A tyrosine on a helix near the end of the target chain stood out in this site, alongside a patch of aliphatic side chains and a glycine-rich loop. The target was RNA 3'-terminal-phosphate cyclase (ATP) from Pseudomonadota, possibly a single domain of it, and the binder was a nanobody. All structures and binding outcomes were computed, and none was measured.

Target sequence: MIRIDGSFGEGGGQIVRTALALSCITGKSFEIYNIRKGRKKPGLRPQHLTGVRAAKAISGAVVKGDALDSTKLSFSPGKVRGGNIASMYRS

Starting nanobody: EVKLVESGGGLVQPGGSLRLSCAASGSLSGFLVVGWYRQTPGKQRDLVADILINGLTRYGDSVKGRFTISRDNTKNTVYLQMNSLKPEDTAVYYCYGIREGSGNYWGQGTQVTVSS

The predicted pose of the binder on its target:
């Protein structure tokens, strides 16, 4: 499992999108913590949850922490099915 | 031990260009993603651009069309070509990456100043 500190970089949601895309591309599980720790409203916001659910749909993933305001997310991809990883990553 | 080291920063006039380099002291092929964030004093670091192991790229809205990220695995280096620079691009630019098994990496930063 790849562990990622979500407070580095932007201190926002872009690291979450990166981790989801990497998981779908590589088939590797990841855990991200301290999601958006430096923001006024830490944790996952609705737009991030949309991305998590899209990644779940294209990969059949087992997901923990996919809830509003969650500061920790675990994503274990299954078999990648149809979908657009590029669109998910860039959204 | 693997490190990310930035270079290529400096002072440039508005409308000018710079190319930043991020060199991995070990193998770049171990990174699942490498990219650039930038920070002005008192603000959070913002995504500038990144490139995934499969070659997929992403850009921040304010730099789309002006900046280009590229990866040279033979030189273990990721480049950021910055064209049409504006005063708003003034910041410390940090190289950033994620390695399998090791997590997040940050470089030390390189200053870019766009001013007449």

Residues were numbered sequentially along each chain, not by an antibody scheme. Initially, the binder's CDR2 surrounded that tyrosine, Tyr89, while CDR1 lay against target Thr18 and Leu22, and CDR3 reached target Ile4, Asp5, Ile15 and Lys28. Each variant was built on and compared with the baseline, the best design up to that point.

N104Q lengthened a CDR3 asparagine that touched target Asp5 and hydrogen-bonded to its backbone. The calculation favored the variant, which became the baseline. Gln104 kept both interactions and also reached target Ile4, so its extra methylene may have improved packing against this strand.

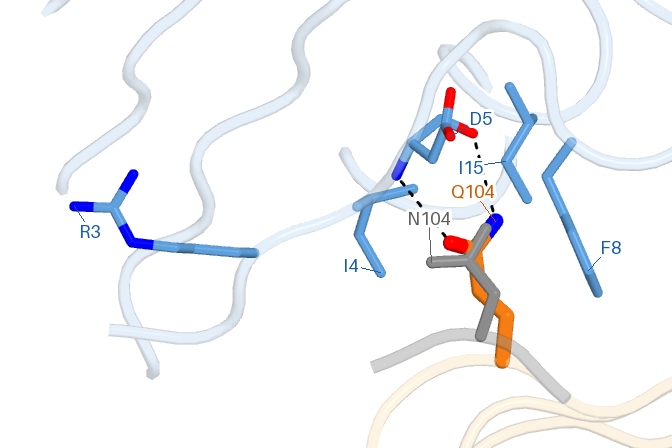
N104Q beside target Ile4, Asp5 and Phe8, with the old side chain gray, the new one orange and target residues blue. The close-ups each come from a single predicted structure, whose polar contacts are dashed; only those that persist from model to model count as bonds in the text.

D50G removed a CDR2 side chain that rested against target Tyr89 and hydrogen-bonded to it. The predicted loss was large. No reliable binding pose emerged, plausibly because glycine offered the tyrosine neither a polar side chain nor a surface to lean on.

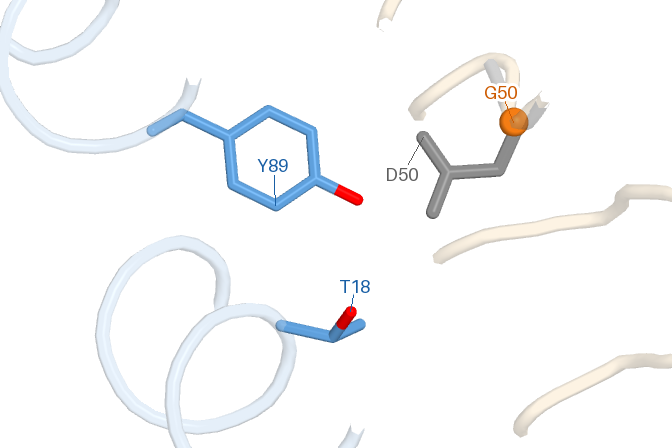
D50G overlaid on the earlier design's pose, near target Thr18 and Tyr89.

G30S/R58K/R99H/Q104N changed all three CDRs and reversed the earlier mutation at position 104, next to target Ile4 and Asp5. Binder Gly30 and Arg99 had no consistent contacts, whereas Arg58 hydrogen-bonded to target Gln14, Thr18 and Tyr89. The combination outperformed the baseline in silico, and all four mutations were carried forward. Lys58 bonded to target Gln14 and the Tyr89 backbone, still touching Arg90 and lying near the like-charged Arg17. Ser30 made no steady contact, His99 grazed target Ile2, Asn104 retained Ile4 and the backbone bond, and binder Glu100 lost its salt bridge to target Lys28. No single mutation could be credited.

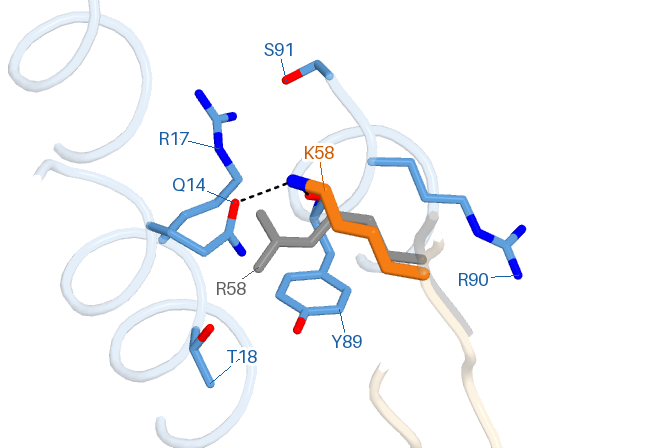
R58K among target Gln14, Arg17, Thr18, Tyr89 and Arg90.

L52Y placed an aromatic ring where a CDR2 leucine touched target Leu22, Ile25 and Tyr89. This variant was predicted to bind much more weakly. Tyr52 additionally reached target Thr18 and Ala21, but neighboring contacts disappeared, including the bond from the binder's Thr57 backbone to target Arg90. The ring probably displaced the rest of the loop.

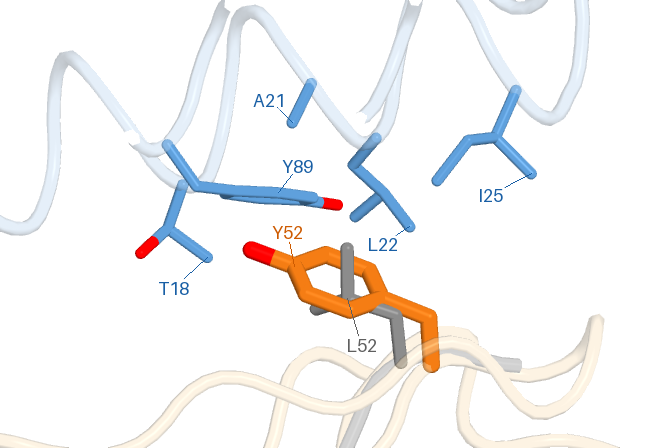
L52Y with target Thr18, Ala21, Leu22, Ile25 and Tyr89.

L32V/L52F/Y96T/I98F altered four packing residues: Leu32 on target Leu22, Leu52 on Leu22, Ile25 and Tyr89, Tyr96 on Ile15, and Ile98 on Ile4. The calculation strongly disfavored the set. The complex could not be modelled with confidence; reshaping so much hydrophobic surface may have spoiled the fit, although the individual effects were not separable.

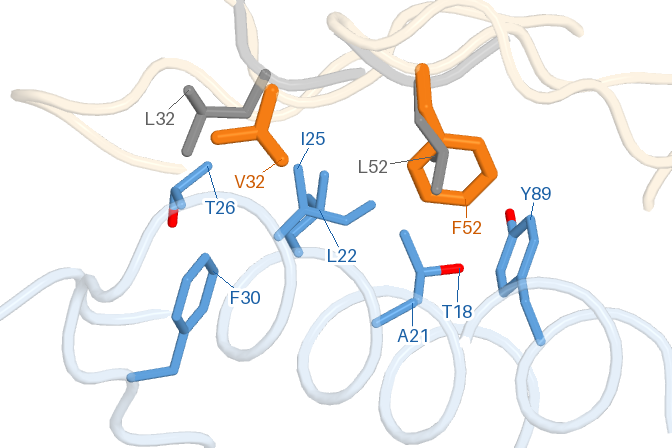
L52F and L32V overlaid on the earlier design's pose, near target Leu22, Ile25 and Tyr89.

N54D introduced a negative charge at a CDR2 position touching target Ile25. Predicted binding was essentially unchanged, and the baseline was retained. Asp54 made the same contact, suggesting that size mattered more here than the choice of amide or carboxylate.

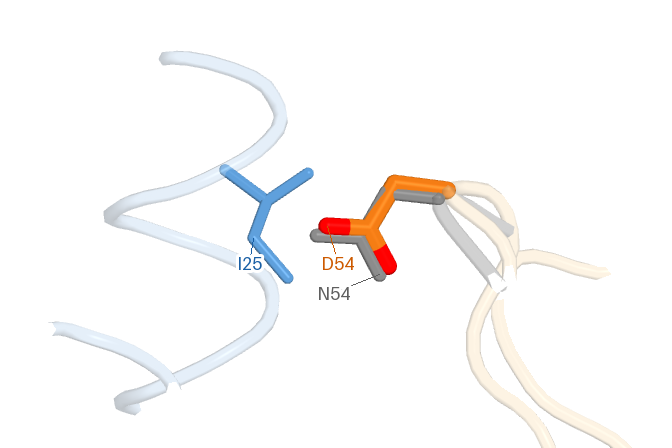
N54D next to target Ile25.

L32V, on its own, shortened the CDR1 leucine that lay against target Leu22. A large predicted loss followed. Val32 still touched Leu22, and only a framework contact with target Arg39 vanished, so the contacts explained little. The shorter, β-branched valine may have filled the space less well.

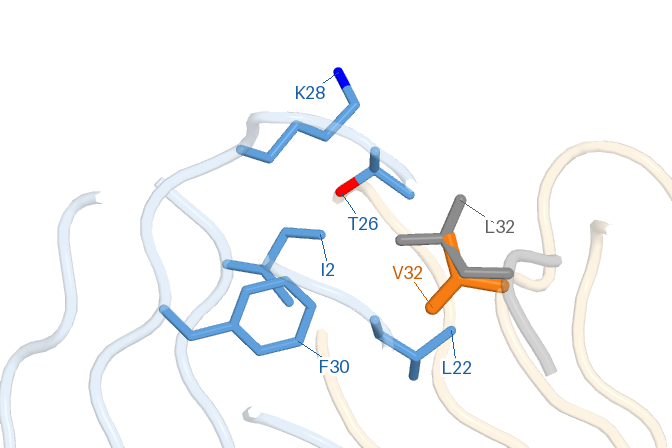
L32V near target Leu22, Thr26 and Phe30.

L32Q replaced the same leucine, beside target Leu22, with a polar residue of similar size. It underperformed by a wide margin in silico. Gln32 kept the contact and binder Glu100 regained its salt bridge, but binder Lys58 lost target Gln14 and Arg90. Burying an amide against a hydrocarbon surface was a likely cost.

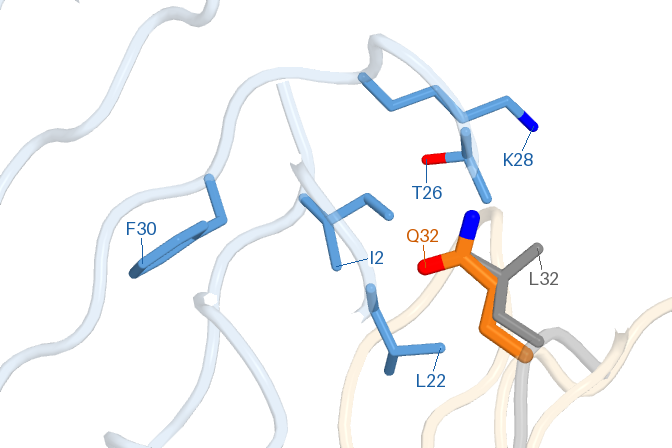
L32Q near target Leu22, Thr26 and Lys28.

I98P exchanged the CDR3 isoleucine resting on target Ile4 for proline. The mutation was predicted to diminish binding sharply. No dependable pose was obtained; proline, which restricts the backbone and lacks an amide hydrogen, may have distorted CDR3 as well as removing hydrophobic bulk.

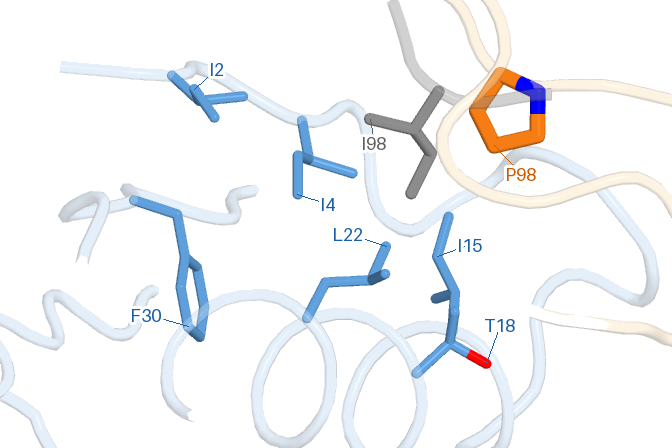
I98P with target Ile2, Ile4, Ile15 and Leu22.

L32M/V33W/L52P/Y96P replaced three residues gathered around target Leu22, with Val33 also touching Thr18, and the tyrosine on target Ile15. The variant was heavily disfavored by the calculation. Met32 shifted to target Ile2, Thr26 and Lys28, while Trp33 spanned Phe8, Thr18 and Leu22 and hydrogen-bonded to Tyr89. Pro52 touched only target Tyr89, and Pro96 only Phe8. The prolines or the bulky tryptophan could have been responsible, but no mutation was isolated.

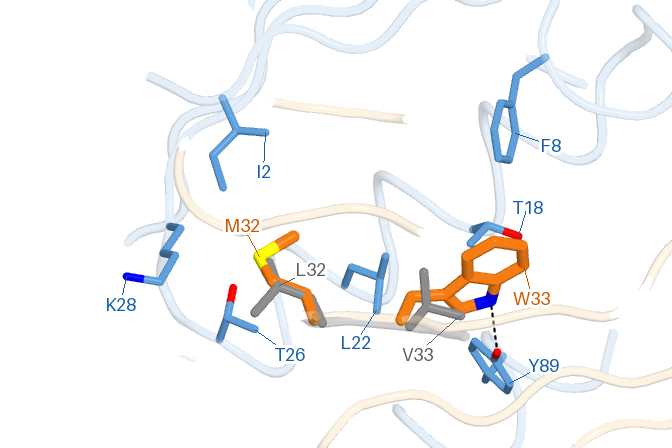
L32M and V33W among target Phe8, Thr18, Leu22, Thr26 and Tyr89.

K58F substituted a ring for the lysine that bonded to target Gln14 and the Tyr89 backbone and touched Arg90. Much weaker binding was predicted. Phe58 lay against target Arg17 and Tyr89 without either bond, and binder Asp50 lost its hold on Tyr89. These losses apparently outweighed any relief of charge repulsion near Arg17.

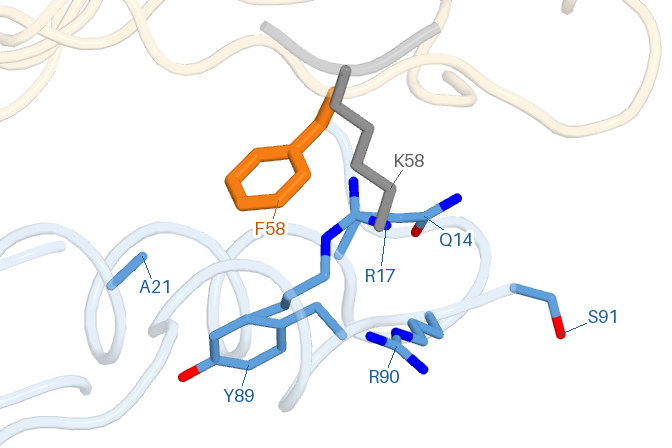
K58F with target Gln14, Arg17, Tyr89 and Arg90.

N104Y enlarged the asparagine that touched target Ile4 and bonded to the Asp5 backbone. The result was a predicted loss. Tyr104 contacted target Asp5 and Phe8 but gave up both earlier interactions, which suggested that an amide suited this strand better than a ring.

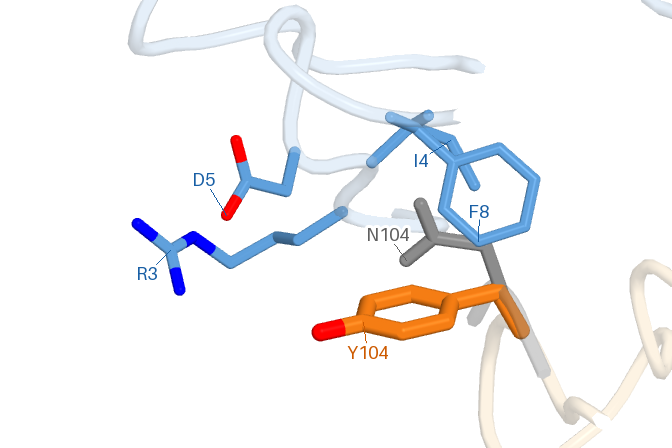
N104Y beside target Ile4, Asp5 and Phe8.

L52F, now alone, changed the leucine between target Leu22, Ile25 and Tyr89. It underperformed in silico, though less severely than tyrosine had. Phe52 likewise added target Thr18 and Ala21 while the bond from binder Thr57 to target Arg90 disappeared. This repeated pattern pointed to crowding, perhaps aggravated in tyrosine by the hydroxyl.

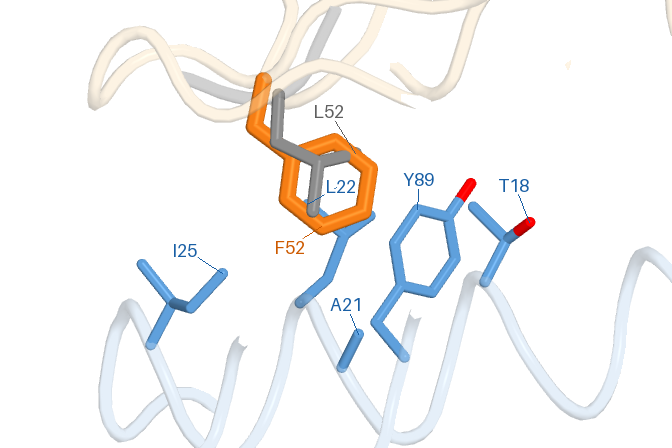
L52F with target Thr18, Ala21, Leu22, Ile25 and Tyr89.

D50I put a branched hydrocarbon in place of the aspartate bonded to target Tyr89. The calculation strongly disfavored it. Ile50 merely brushed target Thr18, and binder Thr57 and Lys58 lost their bonds to target Arg90 and Gln14, respectively. Together with D50G, this implied that the polar link to Tyr89 helped to position CDR2.

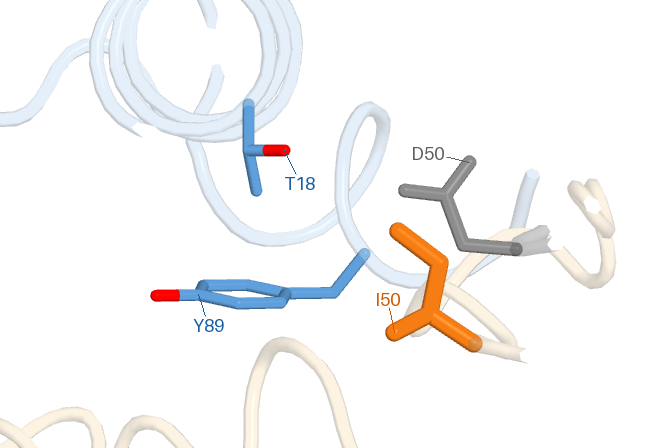
D50I near target Thr18 and Tyr89.

K58Q neutralized the lysine that engaged target Gln14, Tyr89 and Arg90. The mutation was predicted to diminish binding. Gln58 touched and hydrogen-bonded to Tyr89 alone, and binder Thr57 lost its bond to Arg90. Retained polarity may explain why glutamine cost less than phenylalanine, and shorter reach why it trailed lysine.

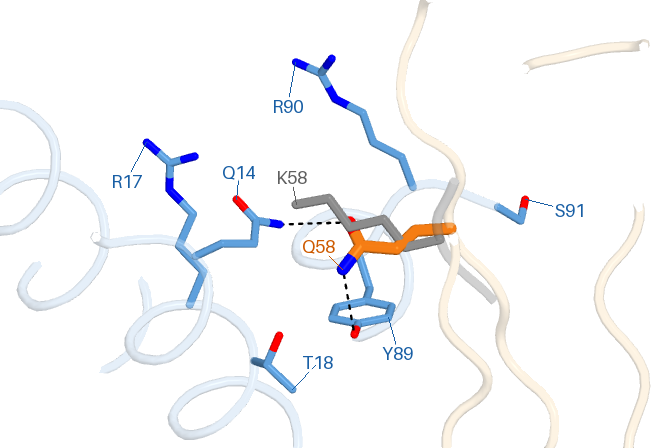
K58Q among target Gln14, Arg17, Tyr89 and Arg90.

V33L extended the CDR1 valine that contacted target Thr18 and Leu22. The variant was predicted to bind more tightly and became the baseline. Leu33 touched only Leu22, but hydrogen bonds appeared from binder Lys58 to target Thr18 and from the binder's Asp50 backbone to target Tyr89, while some packing was lost elsewhere. The benefit may therefore have come indirectly, through a small resettling of the interface.

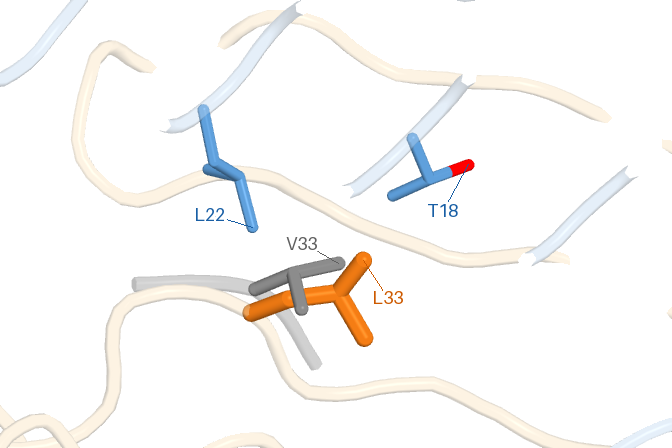
V33L beside target Thr18 and Leu22.

This design, G30S/V33L/R58K/R99H relative to the starting nanobody, was the best overall, with a large predicted gain over the start and a confidently modelled interface.

Final nanobody: EVKLVESGGGLVQPGGSLRLSCAASGSLSSFLLVGWYRQTPGKQRDLVADILINGLTKYGDSVKGRFTISRDNTKNTVYLQMNSLKPEDTAVYYCYGIHEGSGNYWGQGTQVTVSS

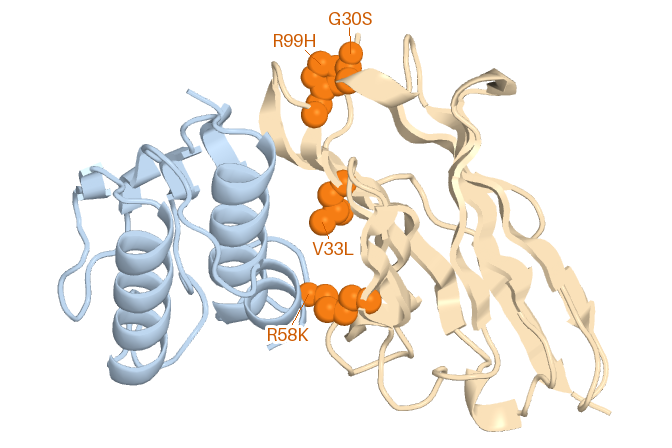
The final complex, with the target pale blue, the binder pale orange and the side chains that differ from the start as orange spheres.

Overall, the predictions favored a binder that combined polar contacts around target Tyr89 with aliphatic packing on target Leu22 and Ile4. On the binder, the polar part called for Asp50 and a long, basic side chain at position 58, supported by the Thr57 backbone. The packing was best served by leucines at 32, 33 and 52 and by isoleucine at 98, although proline was the only alternative tested alone there. An amide at binder position 104 suited the target's Asp5 backbone, and position 54 accepted asparagine or aspartate. The calculations argued against aromatic rings at 52, 58 and 104, glutamine at 58, valine or glutamine at 32, proline at 98, and removal of the Asp50 carboxylate. They also disfavored bulk that reached more of the target at the expense of the CDR2 hydrogen bonds.